# Varying a nanobody against MinC

The target was the septum site-determining protein MinC from Salmonella enterica.

Target sequence: MFRFVPVSAFMAPQCDLIVTSHVSAGAELIADGNIHVYGMMRGRALAGASGDREAQIFCTHLTAELVSIAGVYWLSDKIPAEFYGKAARLRLADNALTVQPLN

Starting nanobody, numbered sequentially along the chain: QVQLVESGGGLVQAGGSLRLSCAASGSIFNFITIGWYRQAPGKQRELVAAILGGGNKPYADSVKGRFTISRDNAKNTVYLQMNSLKPGDTAVYYCNLSLRRGGRTDNYWGQGTQVTVSS

Here is the predicted structure of the unmutated complex.
Amino acid sequence: MFRFVPVSAFMAPQCDLIVTSHVSAGAELIADGNIHVYGMMRGRALAGASGDREAQIFCTHLTAELVSIAGVYWLSDKIPAEFYGKAARLRLADNALTVQPLN
Amino acid sequence: QVQLVESGGGLVQAGGSLRLSCAASGSIFNFITIGWYRQAPGKQRELVAAILGGGNKPYADSVKGRFTISRDNAKNTVYLQMNSLKPGDTAVYYCNLSLRRGGRTDNYWGQGTQVTVSS
């Protein structure tokens, strides 16, 4: 019997976080590097948590409550509607979060 | 193990104020993230305010300048001060606390408190 559970995150210096499962609302992922979520991303993702402005967030289902790269954040109300629930890549460009398709 | 109880909701006229409280039961913990969420009828639950582990306090655009999140460690309580309330703020408000346990994060939800803003 397989059960989807929130994935715990930790501050791993110079490491990416790769999650291959569902991330529930209220759950929090934190990484110094990139974050990859290959599942429903309903929680919070904080990439580049020690200030790496080149960190990126990759999601197959972008339904996040909050995304952050190096302290620059969006709450879900900033996610463009065409990307909500879609496969997407987030990065910083000119001190602002940007989102684009994965493919 | 941690139980959260929201209070302070109610009926208020547009332009009014409410202060929501979220009291945690049990021992004092180092929480990573503290958040207030709301869910209006027919809508998905949304994060409206948070205190992040680094100290940033993000707010949804719809509440910026009107809502203030805070915590009182001595009382083991988190607050949401809501000023200049609008009918669009009508929702059930939930608190969520997140903490680190052994390389993972655990989160806890309260039961919710109803806020109704009449025009």

Every structure and outcome here reflects a computed prediction of the interface rather than a laboratory measurement.

## Around CDR1 and CDR2

The first step combined Ile32→Trp in CDR1 with Arg100→Leu in CDR3. Ile32 had only grazed MinC Glu28 and Ile30, and Arg100 had grazed MinC Met11. With both mutations in place, the nanobody was predicted to bind more loosely than the starting design, which remained the current lead. Trp32 rested against the target's Met11 and Ile30 and hydrogen-bonded to its Glu28, while Leu100 also met Met11. These added contacts did not explain the loss.

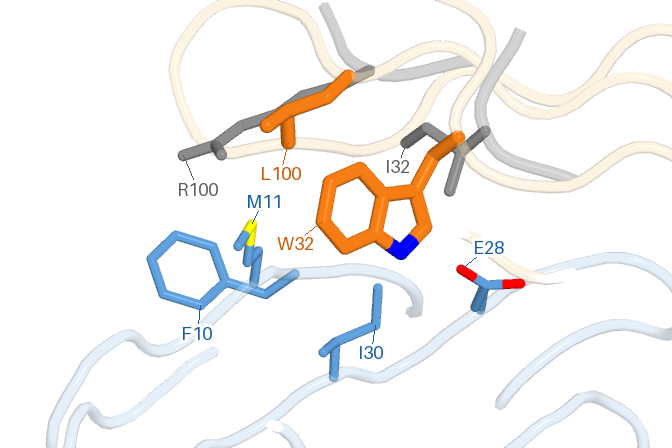
Ile32→Trp and Arg100→Leu, with old side chains in gray, new ones in orange, and MinC Phe10, Met11, Glu28 and Ile30 in blue. In every panel, a dashed line is a polar contact in that particular model; the description keeps to bonds found in a majority of the models.

Step 2 made Thr33→Leu in CDR1, where the threonine had hydrogen-bonded to MinC Glu28 and lain against MinC Arg44. With this mutation included, the binder was expected to fall far short of the current lead. No reliable binding pose emerged. Leucine is larger and has no hydroxyl, so it probably suited this charged patch poorly.

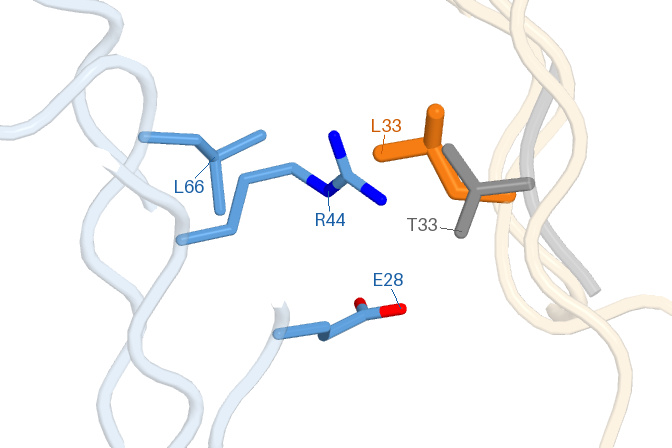
Thr33→Leu beside MinC Glu28, Arg44 and Leu66.

Step 3 tried Leu52→Phe in CDR2, replacing a side chain that had leaned on MinC Leu66. The predicted outcome for engagement of the target was a large loss. The variant could not be placed with confidence. Since both residues are hydrophobic, the likely difficulty was the size or flat shape of the ring.

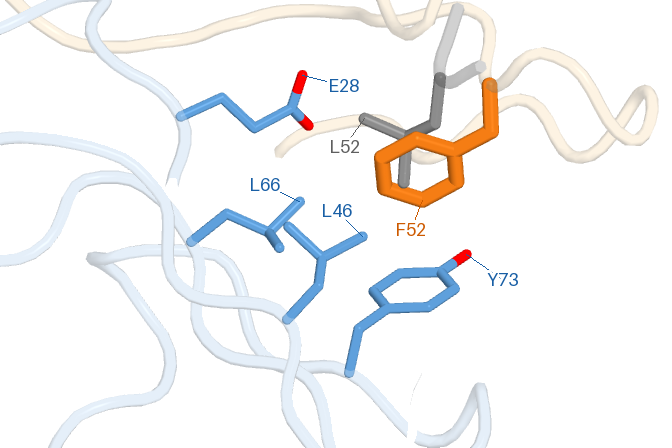
Leu52→Phe beside MinC Glu28, Leu46, Leu66 and Tyr73.

Step 4 paired Pro58→Tyr in CDR2 with Arg104→His in CDR3. Pro58 had nestled against the target's Leu66, Tyr73 and Leu75, whereas Arg104 had only brushed its Ser8 and Ala9. In modelled binding, the pair made the nanobody far inferior to the current lead, and its position on MinC became uncertain. Tyrosine may have crowded a site suited to the compact proline ring, although the two mutations were not separated.

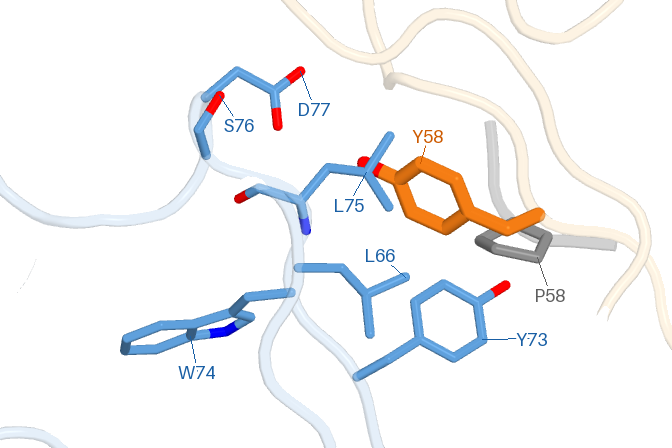
Pro58→Tyr, with the variant laid onto the earlier design's pose, near MinC Leu66, Tyr73 and Leu75.

Step 5 joined Thr33→Asn to Ser98→Lys in CDR3. Thr33 had engaged MinC Glu28 and Arg44, and Ser98 had lightly touched both, along with MinC Gly26. Relative to the current lead, the variant was predicted to bind far worse. It had no dependable pose to inspect. Asparagine might have missed threonine's hydrogen-bond geometry, or lysine might have brought unwelcome bulk and positive charge near the target's Arg44.

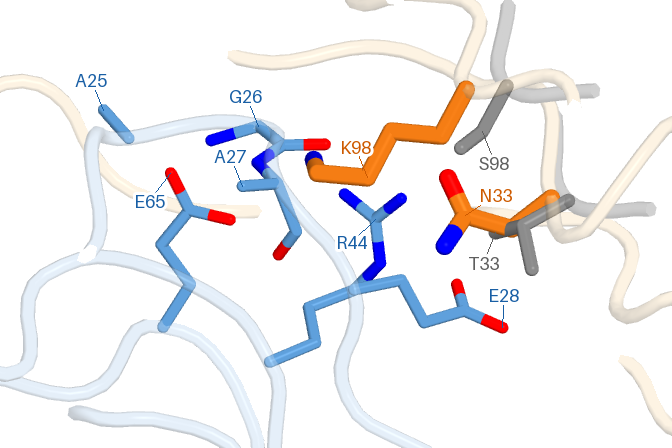
Thr33→Asn and Ser98→Lys, overlaid on the earlier design's pose, near MinC Gly26, Glu28 and Arg44.

Step 6 introduced Pro58→Met and Arg104→Tyr, again replacing the proline on MinC's hydrophobic patch and the arginine near its Ser8 and Ala9. Once these mutations were made, the computed interaction was severely undermined. The complex had no trustworthy arrangement. Keeping position 58 hydrophobic may not have been enough without proline's shape, though Tyr104 could also have contributed.

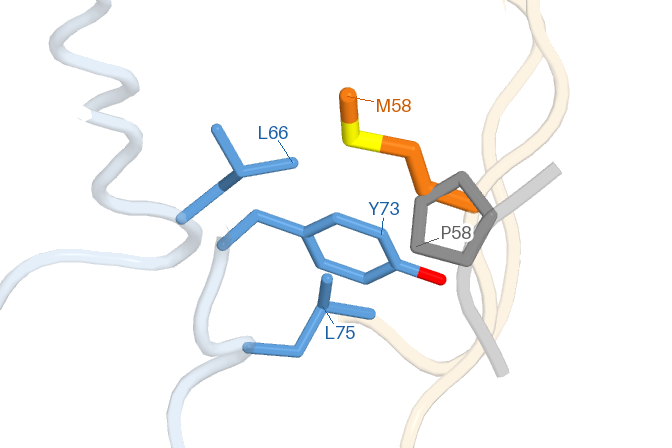
Pro58→Met beside MinC Leu66, Tyr73 and Leu75.

## CDR3 and position 58

Step 7 made Arg104→Thr and Thr105→Leu in CDR3. Arg104 had skimmed MinC Ser8 and Ala9, and Thr105 had hydrogen-bonded to the backbone of MinC Glu28. With both substitutions, the nanobody was predicted to bind about as before, so the current lead was kept.

Thr104 only grazed MinC Phe10, while Leu105 settled against the target's Phe10, Glu28 and Ile30. The binder's Asn107 exchanged its packing against MinC Gly26 for a hydrogen bond to that residue's backbone. The new hydrophobic contact may have roughly offset the loss of Thr105's bond.

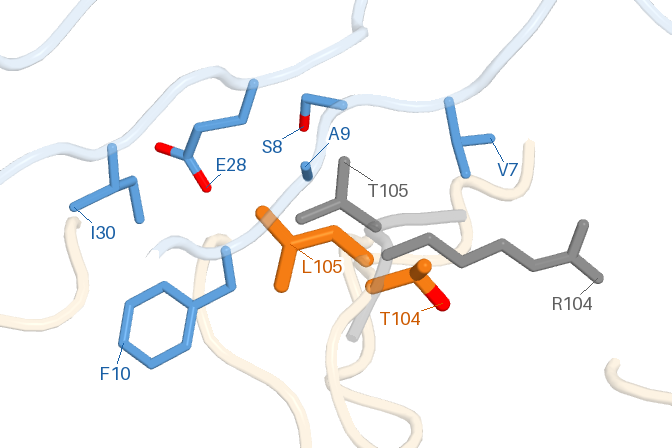
Arg104→Thr and Thr105→Leu near MinC Ser8, Ala9, Phe10, Glu28 and Ile30.

Step 8 combined Pro58→Val with Gly102→Ser in CDR3. The proline had covered MinC Leu66, Tyr73 and Leu75, while the glycine had made no lasting contact. Carrying this pair, the binder was expected to underperform the current lead.

Val58 kept the proline's partners, and Ser102 found no steady partner. The binder's Tyr59 and Ser62 gained backbone hydrogen bonds to MinC Tyr73 and Asp77, respectively, and its Ala60 met MinC Leu75. However, Thr105 lost its bond to the target's Glu28 backbone, suggesting that the nanobody had shifted unfavorably.

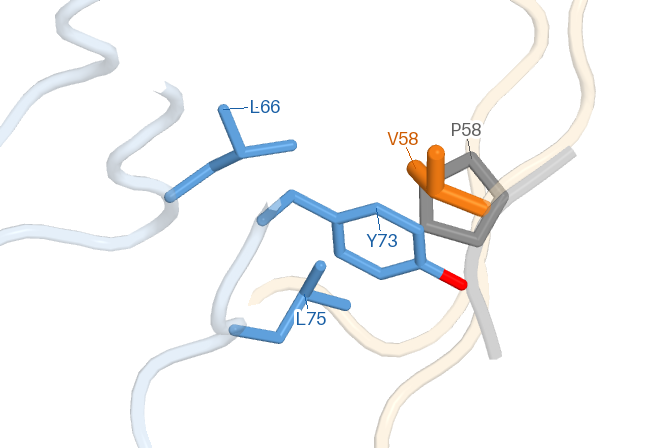
Pro58→Val beside MinC Leu66, Tyr73 and Leu75.

Step 9 tested Thr105→Met and Asn107→Gln in CDR3. Thr105 had bonded to the backbone of MinC Glu28, and Asn107 had rested on MinC Gly26. The computed result for target engagement was a loss. Met105 formed a backbone-to-backbone hydrogen bond with MinC Ala9 and lay against that residue and the target's Phe10, Met11, Glu28 and Ile30. Gln107 stayed on Gly26. The contacts offered no clear explanation, though immobilizing longer, more flexible side chains may have carried a cost.

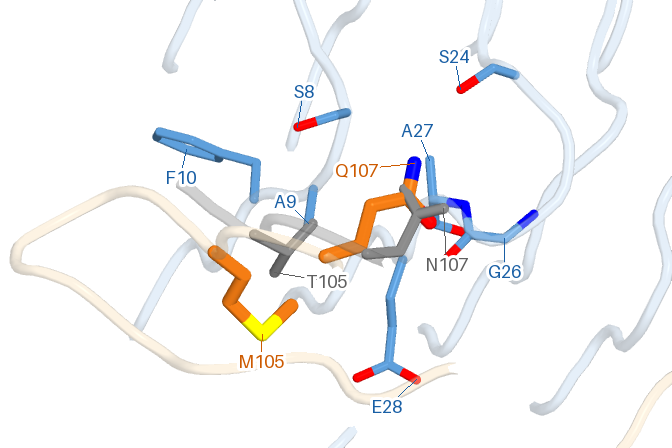
Thr105→Met and Asn107→Gln near MinC Ala9, Phe10, Gly26 and Glu28.

Step 10 made Pro58→Val alone, at the site facing MinC Leu66, Tyr73 and Leu75. In predicted binding, this left the nanobody inferior to the current lead. Val58 retained Tyr73 and Leu75 but lost Leu66. The binder's Ala60 and Asp61 gained packing against MinC Leu75 and Lys78, respectively, and its Ser62 gained a backbone hydrogen bond to MinC Asp77. Because the step 8 variant had kept Leu66 and still lost ground, proline's restraint of the backbone seemed the likelier common factor.

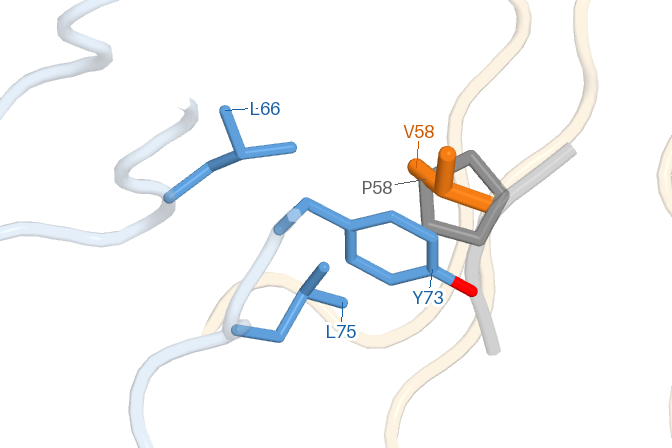
The single mutation Pro58→Val near MinC Leu66, Tyr73 and Leu75.

## Positions 33, 52 and 57

Step 11 brought together Leu52→Gly and Lys57→Ser in CDR2. Leu52 had pressed against MinC Leu66, while Lys57 had scarcely reached MinC Tyr73. Compared with the current lead, the variant was predicted to bind much worse, and no convincing pose was found. Glycine removes the hydrophobic side chain and loosens the backbone, a plausible cause, although Ser57 could not be ruled out.

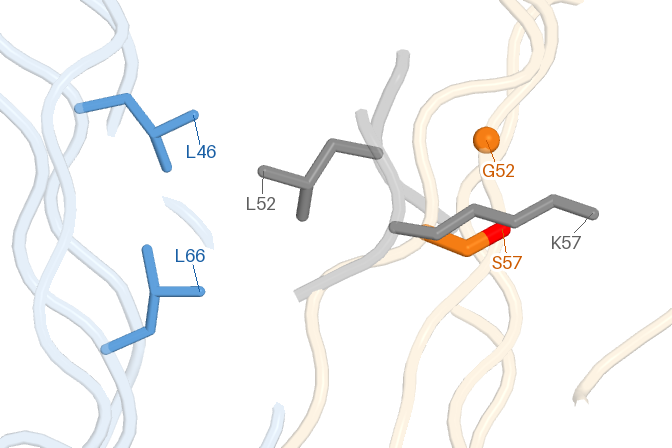
Leu52→Gly and Lys57→Ser, laid onto the earlier design's pose, near MinC Leu46 and Leu66.

Step 12 paired Thr33→Ile with Lys57→Arg. Thr33 had contacted the target's Glu28 and Arg44, and Lys57 had brushed its Tyr73. Once both were replaced, the modelled interaction was greatly weakened, with no well-defined placement. Isoleucine keeps threonine's branching but lacks its hydroxyl. Together with steps 2 and 5, this suggested that position 33 needed a small hydroxyl-bearing residue, though only Thr33→Leu was tested alone.

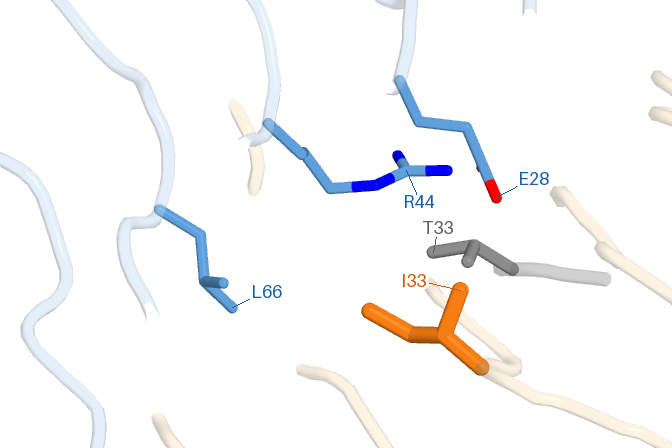
Thr33→Ile beside MinC Glu28, Arg44 and Leu66.

## CDR3 along MinC's Ala9–Met11 strand

Step 13 made Gly103→Asn in CDR3, where the glycine had only skirted MinC Ser8, Ala9 and Phe10. With this mutation, the nanobody was predicted to bind more tightly, and the variant became the current lead. Asn103 lay against MinC Phe10 and formed a backbone-to-backbone hydrogen bond with MinC Met11. That bond did not use the side-chain amide, so asparagine may have helped by steadying the loop against the target strand.

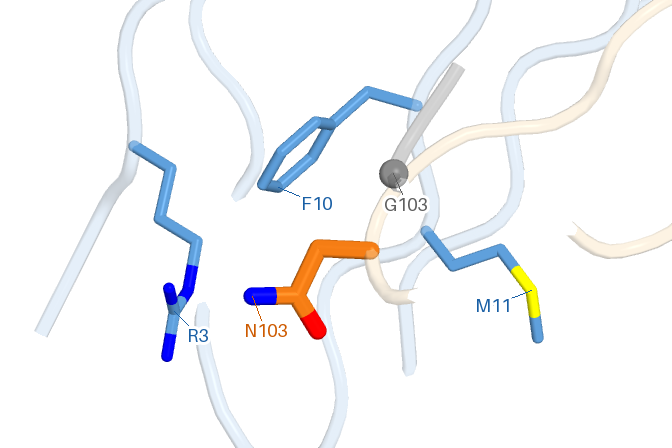
Gly103→Asn beside MinC Arg3, Phe10 and Met11.

Step 14 added Thr105→Leu and Asn107→Tyr. In the current lead, Thr105 had touched MinC Met11 and bonded to the backbone of MinC Glu28, while Asn107 had rested on MinC Gly26. With this pair included, the design was expected to outbind the current lead, and both mutations were carried forward alongside Asn103.

Leu105 contacted the target's Ala9, Phe10, Met11, Glu28 and Ile30, and Tyr107 spread across its Ala9, Gly26 and Ala27. The binder's Asn96 also gained packing against MinC Gly26 and a hydrogen bond to MinC Arg44. Broader nonpolar coverage probably helped, since small target residues leave room for an aromatic ring. Neither mutation could be credited alone, and Leu105 had given no net gain with different neighbors in step 7.

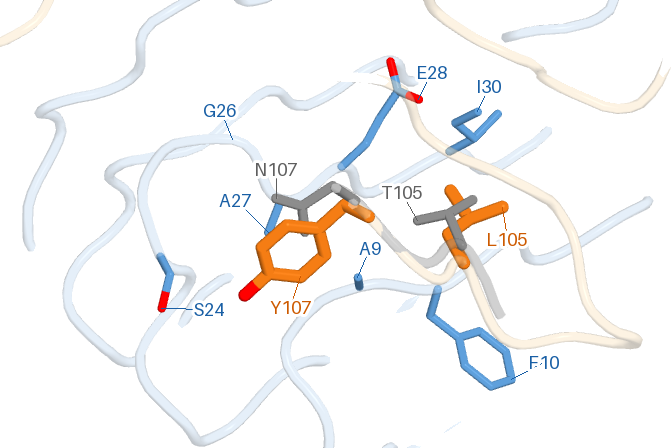
Thr105→Leu and Asn107→Tyr near MinC Ala9, Phe10, Gly26, Ala27 and Ile30.

Step 15 tried Asn103→Arg and Leu105→Met. Asn103 had engaged MinC Phe10 and Met11, and Leu105 had spanned the target's Ala9–Met11 strand, Glu28 and Ile30. The predicted effect on engagement was a loss, leaving the current lead unchanged.

Arg103 still touched Phe10, but lost the backbone bond to Met11 and approached MinC Arg3. Met105 gained a backbone-to-backbone bond with Ala9 but no longer reached Met11. The binder's Asn96 lost its packing against MinC Gly26, and its Ser98 lost a hydrogen bond to MinC Glu28. Repulsion between the arginines was one plausible cause, though methionine at 105 had also accompanied the loss in step 9.

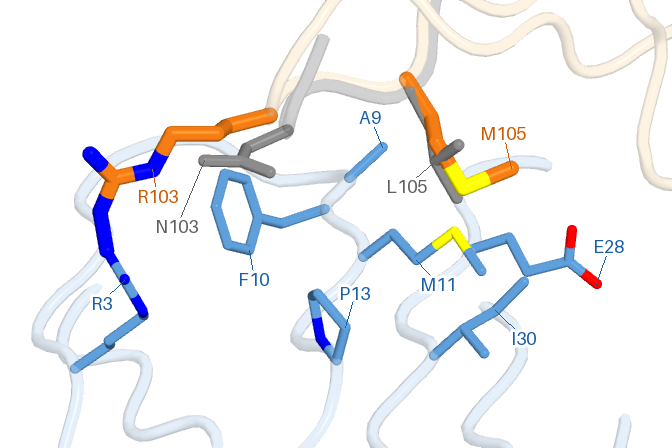
Asn103→Arg and Leu105→Met near MinC Arg3, Ala9, Phe10, Met11 and Ile30.

Step 16 combined Leu52→Phe with Tyr107→Leu. Leu52 had sat against MinC Leu66, and Tyr107 had covered MinC Ala9, Gly26 and Ala27. In computed binding, the pair made the nanobody far inferior to the current lead, and it could not be positioned reliably. Phe52 alone had produced a similar drop in step 3, so the result said little about leucine at 107.

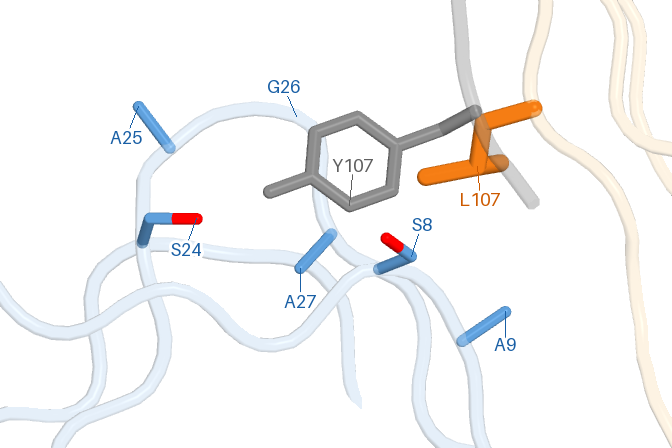
Tyr107→Leu beside MinC Ala9, Ala25, Gly26 and Ala27.

## The whole interface

The best design came from step 14 and carried Gly103→Asn, Thr105→Leu and Asn107→Tyr. It was predicted to bind far better than the starting nanobody, with a confidently modelled interface.

Final sequence: QVQLVESGGGLVQAGGSLRLSCAASGSIFNFITIGWYRQAPGKQRELVAAILGGGNKPYADSVKGRFTISRDNAKNTVYLQMNSLKPGDTAVYYCNLSLRRGNRLDYYWGQGTQVTVSS

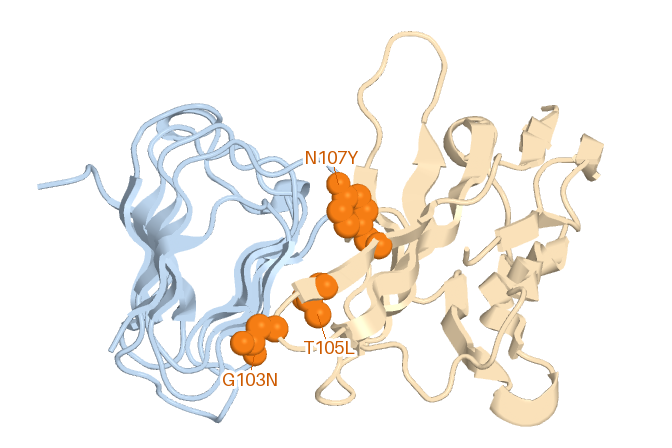
The final complex, with MinC in pale blue, the nanobody in pale orange, and the side chains that differ from the start as orange spheres.

The predictions favored preserving the binder's small, polar Thr33 at MinC Glu28, its aliphatic Leu52 at MinC Leu66, and its rigid Pro58 on the target's Leu66, Tyr73 and Leu75. Framework residues also carried the interface but were never varied. Tyr37 hydrogen-bonded to MinC Arg44 and Glu65, Leu47 joined the hydrophobic patch, Asp61 formed a salt bridge with MinC Lys78, and Trp109 covered MinC Ala25 and Gly26.

In CDR3, the predictions favored neutral asparagine at 103, with its backbone paired to MinC Met11. They also favored the combination of leucine at 105, against MinC Phe10 and Ile30, and tyrosine at 107, over MinC Gly26 and Ala27. They disfavored replacing Thr33, Leu52 or Pro58. Less certainly, because these came only in paired mutations, they argued against tryptophan at 32, methionine at 105 and a positive charge near MinC Arg3.